User: The target is a ferredoxin subunit of nitrite reductase or a ring-hydroxylating dioxygenase, from Cytophagales.

Target sequence: MNILKQINSAWPTRWAVVFLFLFLNCSPDQSDDPIPYQPFADIVMNLNLPENTGLRSTGGYRYIGGGIRGIILYNQGSNVFYAYERNCSFHPNDACATVNVDVSTLFMIDPCCNSQFNFSTGNPQGGAASRPLRKYRTTLLANTLTITDEIVDQ

Starting binder sequence: DVLIKLIIYLPIVKKYMKSNSKKRRFLIKQILQLMKMVLDQEKLIIELRKELKSKDKKHKKEKREIRQSIRELEKEQEKKVEILEKKVKELQ

The predicted pose of the binder on its target:
């Protein structure tokens, strides 16, 4: 007697079909939850200090404090710096929703949801996220880099 | 030394640039990005060494800070070169 004959009972088959439709429930989509916002004082950095040397070449980065879960500061090149909020844009209220720089230094990643973010744009390039990371305004005057809590468009 | 490595790896990358494989094209993009980062680090190291050479003995604190910056950049560059070498090996 094969497995198909045992499954072919008329009454349980009807409930199996109904039961399959119930598994198609949509869970609440928390991916659209707003990223929390917290004002912070301007962060002023002297790029000539040895601890900031990694920021002075293209593709350099540094973790700094500020924002909600910290900031990733990135040298895009041509004296342009980006300040990315480390609070992941996917399920931003999850305790583990913190973005890191990948060991390759080529992109940012949230190891909790496996979302990957392009370093040059902050846009998702893989994983669950569909929104870019929050970016704070930066200004460079001579060798002084200032990060403000103003959110800039992505 | 680092510039010599970049010169050696560039022909290898060019050999595979016309690949039809999406995996190889993505890997080549990463390799080229790493090569640019390493080159820009080397340019900064060269600039800092020139600055170090031009400073008088009287600027002892500034010279110490520049030497520390060069050391940290060389450590970071060594890590990127290791990653670059692994990806070039993966390409082949």
């Amino acid at each position: 007697m094969n497995i198909l004959k045992q499954i072919n009972s008329a009454w349980p088959t009807r409930w199996a079909v109904v039961f399959l439709f119930l598994f198609l429930n949509c869970s609440p989509d928390q991916s659209d939850d707003p990223i929390p916002y917290q004002p912070f004082a301007d962060i002023v950095m002297n790029l000539n200090l040895p601890e900031n040397t990694g920021l002075r070449s293209t593709g350099g980065y540094r973790y700094i404090g500020g924002g909600i879960r910290g900031i990733i500061l990135y040298n895009q090149g041509s004296n342009v710096f980006y300040a990315y909020e480390r609070n992941c844009s996917f399920h931003p209220n999850d305790a583990c929703a913190t973005v890191n720089v990948d060991v390759s230094t080529l992109f940012m990643i949230d190891p909790c949801c496996n979302s990957q973010f392009n370093f040059s744009t902050g846009n998702p390039q893989g994983g669950a996220a569909s929104r870019p990371l929050r970016k704070y305004r930066t200004t460079l005057l001579a060798n002084t880099l200032t990060i403000t809590d103003e959110i800039v468009d992505q | 030394d680092v510039l010599i490595k970049l010169i050696i790896y560039l022909p290898i990358v060019k050999k595979y640039m016309k690949s039809n494989s999406k995996k190889r094209r993505f890997l080549i993009k990463q390799i080229l990005q790493l090569m640019k980062m390493v080159l820009d680090q080397e340019k900064l190291i060269i600039e800092l060494r020139k600055e170090l050479k031009s400073k008088d003995k009287k600027h002892k604190k500034e010279k110490r800070e520049i030497r520390q910056s060069i050391r940290e950049l060389e450590k970071e560059q060594e890590k990127k070169v290791e990653i670059l070498e692994k990806k070039v090996k993966e390409l082949q």

Model: All the structures and binding outcomes here are computational predictions, and none has been measured.

User: Compare the binder carrying I to T at position 83 with the starting design: which binds more tightly?

Model: The starting design, by a wide predicted margin, so it remains the working design. I83, on the binder's third helix, rests against the target's loop residue S104. With threonine, the candidate has no reliable placement on the target. A smaller, more polar side chain may cover that loop poorly.

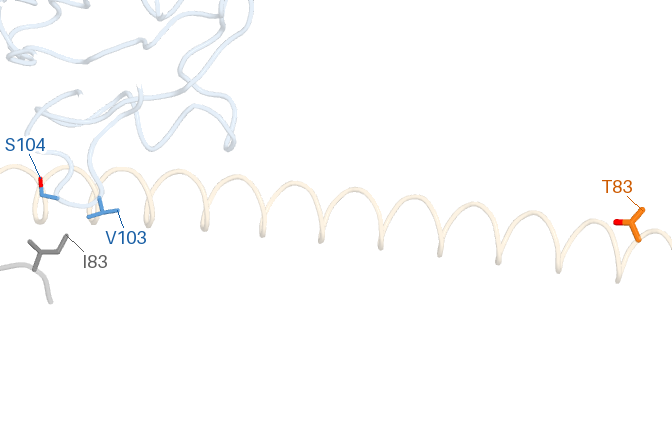
I to T at position 83 overlaid on the earlier pose, with the old side chain gray, the new one orange and target residues V103 and S104 blue. These views use one predicted model apiece and draw its polar contacts as dashes; the text counts only contacts that most of the models share.

User: Would L to F at position 73 make a stronger or a weaker candidate?

Model: Much weaker, the prediction suggests. L73, also on the third helix, lies against the target's T53, and the phenylalanine version finds no convincing binding position. Both are hydrophobic, so the trouble may be fitting a broad, rigid ring into leucine's space.

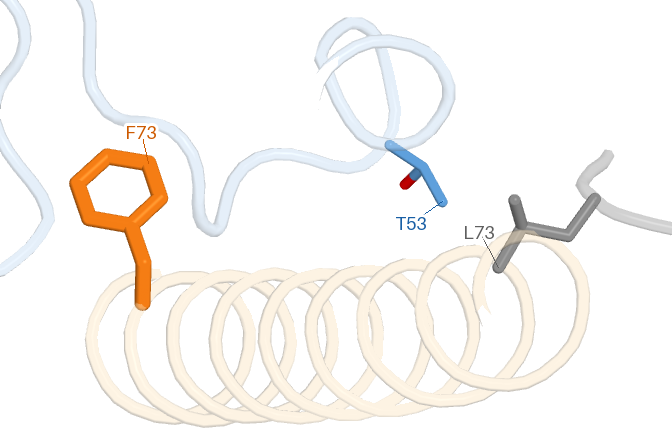
L to F at position 73 overlaid on the earlier pose, beside target T53.

User: Rank Q to Y at position 30 against the working design.

Model: The working design is predicted to bind far more strongly. Q30, on the binder's second helix, touches the target's L106. Tyrosine could in principle suit a leucine neighbor, yet the modelled complex becomes uncertain. The ring may be too bulky here.

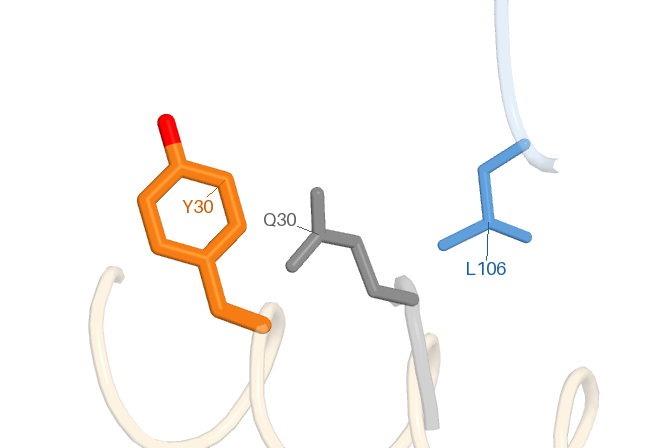
Q to Y at position 30 overlaid on the earlier pose, beside target L106.

User: What's E to F at position 65 likely to do to binding?

Model: Likely nothing, as the two are predicted to bind about equally. E65, on the third helix, leans on the target's P50, and phenylalanine does the same. Aromatic rings often sit well against proline, which may make up for whatever glutamate offers. The working design keeps E65.

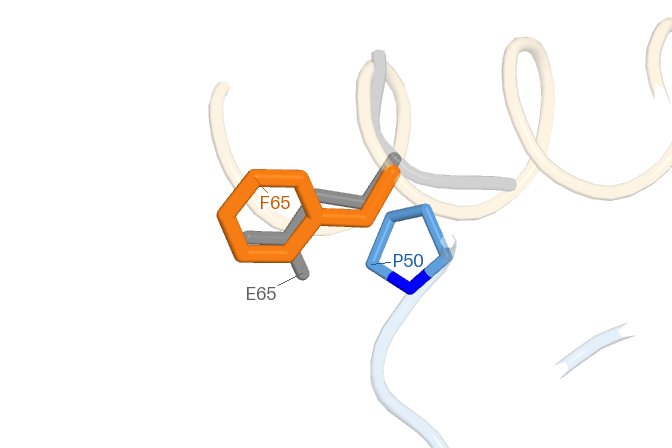
E to F at position 65, beside target P50.

User: Does I to A at position 83 hurt binding?

Model: Yes, badly, according to the prediction. Isoleucine reaches the target's S104, whereas the alanine candidate cannot be docked with any certainty. Alanine adds no polar group, so lost bulk is a plausible cause it shares with threonine.

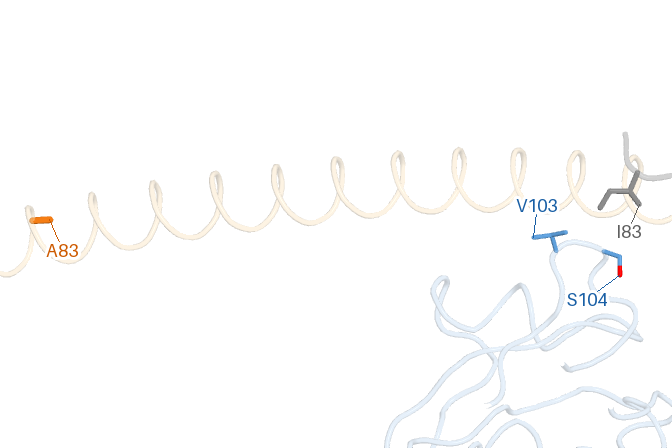
I to A at position 83 overlaid on the earlier pose, near target V103 and S104.

User: Which binds more tightly, the candidate with L to T at position 44 or the working design?

Model: The working design is expected to, by far. L44, on the second helix, sits against the target's R56, whose side chain offers a hydrocarbon stretch below its charged tip. With threonine, no dependable arrangement emerges. It may be too short and polar to replace leucine.

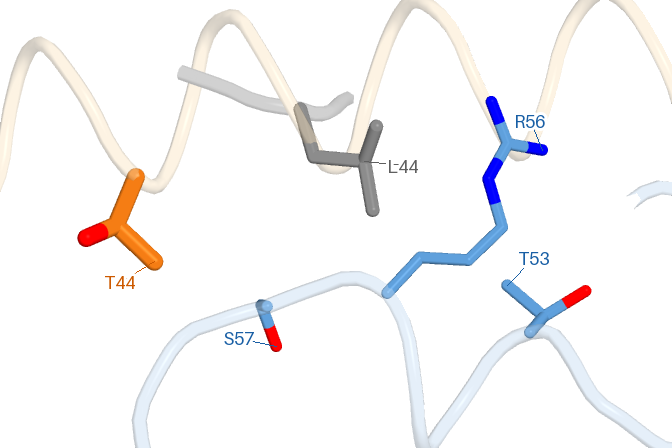
L to T at position 44 overlaid on the earlier pose, near target T53, R56 and S57.

User: Is I to V at position 83 a stronger or a weaker candidate?

Model: Far weaker in the prediction. Valine keeps isoleucine's branching and hydrophobic character and is just one carbon smaller, yet the pose that brings this position against the target's S104 becomes unreliable. Together with threonine and alanine, this suggests that isoleucine's full reach matters.

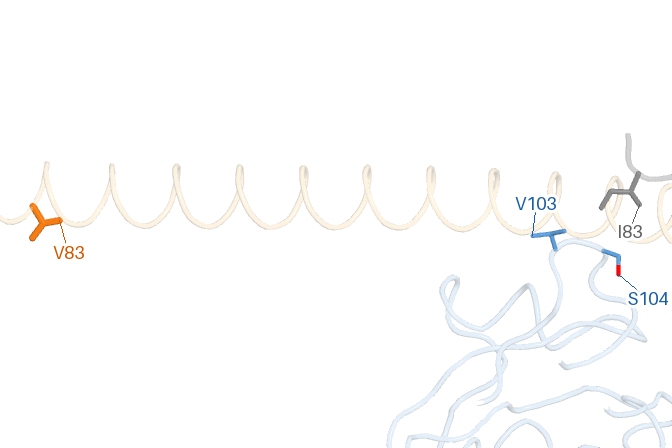
I to V at position 83 overlaid on the earlier pose, near target V103 and S104.

User: How does L to R at position 73 rank against the working design?

Model: Far below it in predicted binding. Arginine puts a long, charged side chain where leucine meets the target's T53, and the binder's placement is left unresolved. Since phenylalanine also fares poorly, this spot seems to favor a compact aliphatic group.

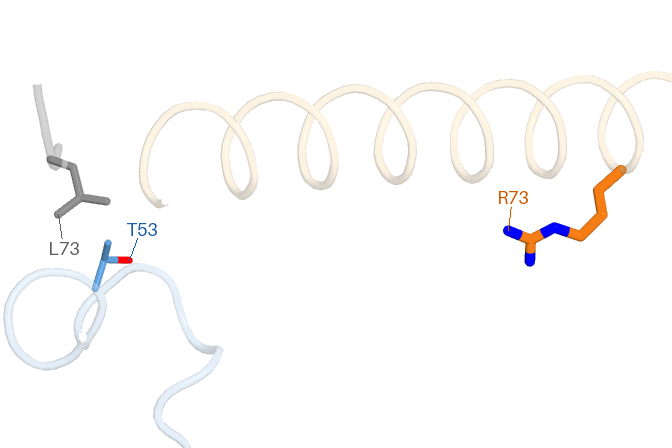
L to R at position 73 overlaid on the earlier pose, beside target T53.

User: What's I to A at position 46 likely to do?

Model: Likely enhance binding, with a clear predicted gain. Position 46 is on the second helix, but neither isoleucine nor alanine there touches the target consistently, so the contacts don't explain this. Alanine favors helices, and an indirect effect on the binder's shape is possible. This candidate becomes the working design.

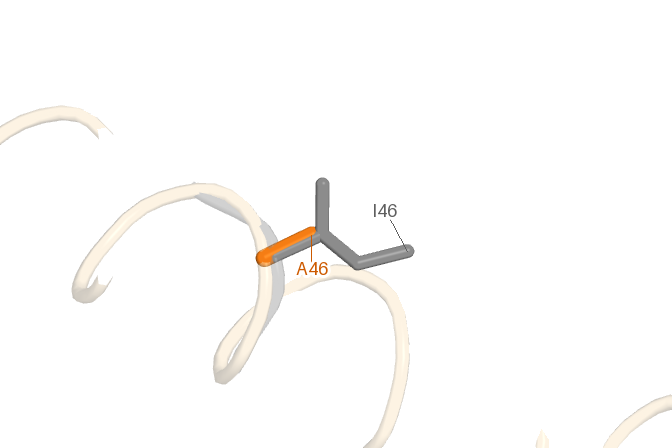
I to A at position 46, with no target residue near enough to draw.

User: Does L to I at position 44 hurt binding?

Model: Yes, the predicted loss is large. Leucine lies along the target's R56, but its isomer yields no trustworthy complex. Size and hydrophobicity are preserved, which points to shape. Like threonine, isoleucine branches next to the backbone and may put its bulk in an awkward place.

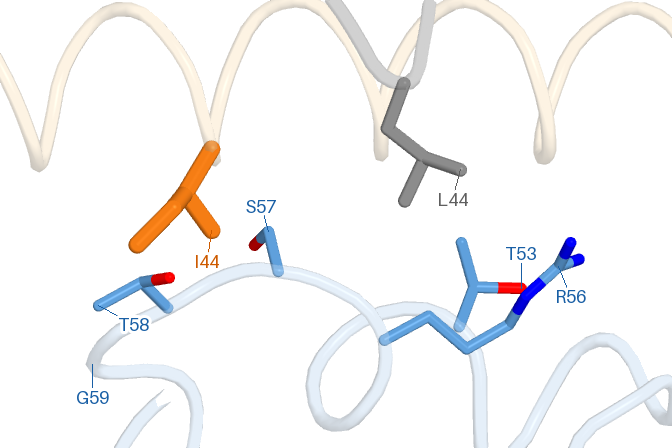
L to I at position 44 overlaid on the earlier pose, near target T53, R56, S57, T58 and G59.

User: Compare L to H at position 44 with the working design: which binds more tightly?

Model: The working design, with a large computed advantage. Histidine keeps leucine's contact with the target's R56 and adds a hydrogen bond to S57, so the contacts alone don't account for the drop. Across these substitutions, leucine's combination of shape and nonpolar surface appears more valuable than an added polar bond.

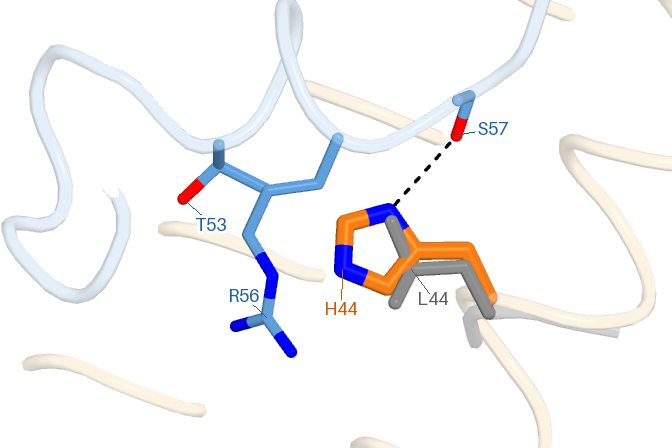
L to H at position 44, near target T53, R56 and S57.

User: Would M to Y at position 37 be stronger or weaker?

Model: Much weaker, going by the prediction. In the working design, M37 on the second helix touches the target's strand residue G59 and loop residue L106. The tyrosine candidate has no well-defined position on the target. Its polar tip may be hard to accommodate there.

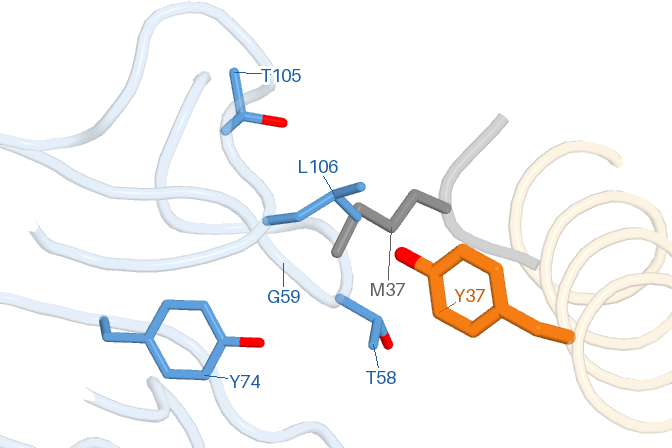
M to Y at position 37 overlaid on the earlier pose, near target T58, G59, Y74, T105 and L106.

User: Rank M to F at position 37 against the working design.

Model: The candidate is predicted to bind far more strongly. Phenylalanine retains methionine's contacts with the target's G59 and L106 and also reaches T58. Glycine has no side chain, so it plausibly leaves a surface that a flat ring can cover. Tyrosine differs only by a hydroxyl, which suggests that this group is either crowded or buried without a partner. F37 joins A46 in the working design.

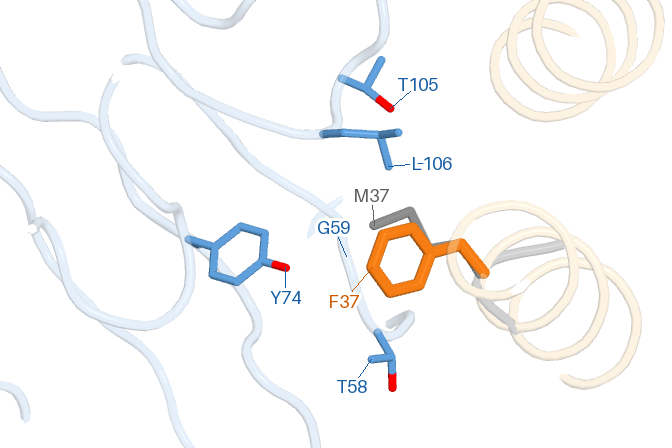
M to F at position 37, near target T58, G59, Y74, T105 and L106.

User: What's S to N at position 69 likely to do to binding?

Model: Likely diminish it, and the predicted drop is steep. S69, on the third helix, touches and hydrogen-bonds to the target's T53. Asparagine does both too, so the contacts leave the loss unexplained. Perhaps the larger amide makes that bond at the expense of a close fit.

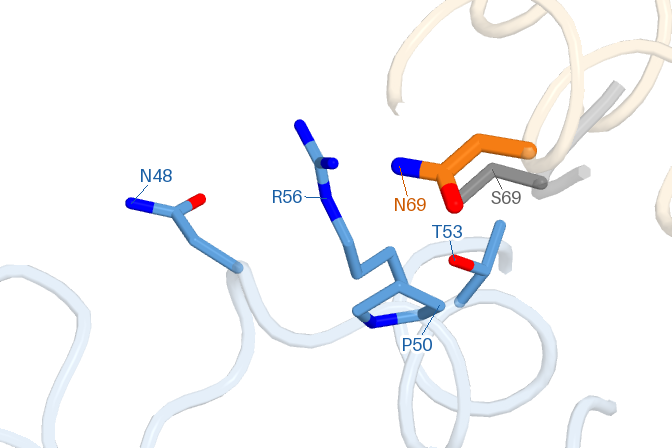
S to N at position 69, near target N48, P50, T53 and R56.

User: Does Q to N at position 30 hurt binding?

Model: Yes, it is predicted to hurt severely. Asparagine keeps the amide but shortens the side chain that meets the target's L106, and the docking becomes doubtful. With tyrosine also unfavorable, glutamine's length and flexibility seem to suit this spot.

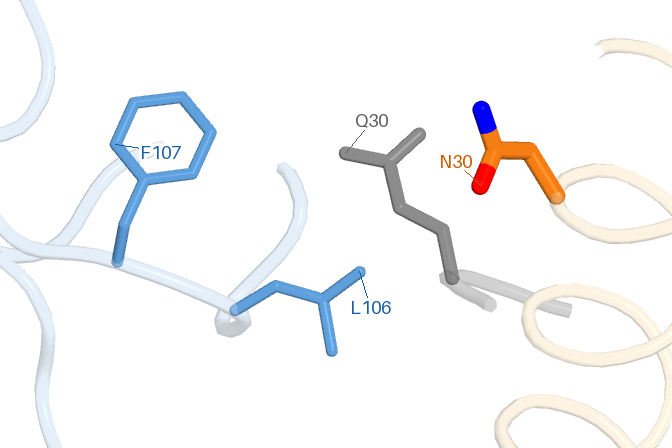
Q to N at position 30 overlaid on the earlier pose, near target L106 and F107.

User: Which binds more tightly, the candidate with E to Q at position 65 or the working design?

Model: The working design is predicted to be far tighter. Glutamine touches the target's P50 just as glutamate does, so the contacts offer no explanation. Losing the charge may matter, but uncharged phenylalanine is tolerated in the starting design, so charge cannot be a simple requirement. E65 stays.

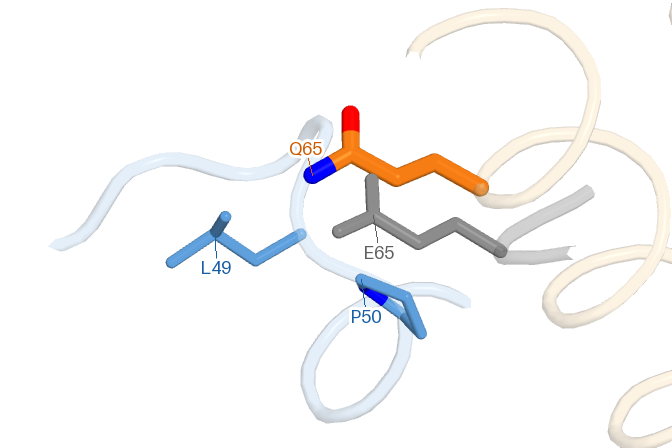
E to Q at position 65, near target L49 and P50.

User: Which design comes out best overall?

Model: The one combining I to A at position 46 with M to F at position 37. Its predicted binding is far better than the starting design's, and its interface is modelled with confidence.

Final binder sequence: DVLIKLIIYLPIVKKYMKSNSKKRRFLIKQILQLMKFVLDQEKLIAELRKELKSKDKKHKKEKREIRQSIRELEKEQEKKVEILEKKVKELQ

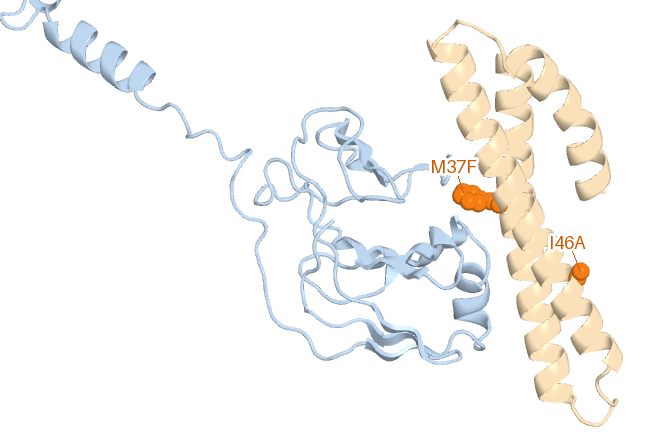
The final complex, with the target pale blue, the binder pale orange and the side chains changed from the start as orange spheres.

User: What does this target want from a binder?

Model: The predictions favor closely fitted side chains along two binder helices. On the second helix, they favor phenylalanine at 37, against the target's T58, G59 and L106, and leucine at 44, against R56 and S57. Glutamine at 30 meets L106, and alanine at 46 appears to help indirectly. The binder's Q33 and L34 also touch L106, and its D40 hydrogen-bonds to T58, though these are untested.

On the third helix, the predictions favor a small serine at 69 hydrogen-bonding to the target's T53, leucine at 73 against that same residue, and a full-length isoleucine at 83 against S104. Position 65, beside P50, accepts glutamate or, in the starting design, phenylalanine. The binder's Q68 touches P50 and its K80 hydrogen-bonds to T105, both also untested.

The predictions argue against shrinking 83, tyrosine at 37, asparagine or tyrosine at 30, threonine, isoleucine or histidine at 44, asparagine at 69, phenylalanine or arginine at 73, and glutamine at 65. Neither a chemically similar replacement nor an extra hydrogen bond is enough to preserve predicted binding here.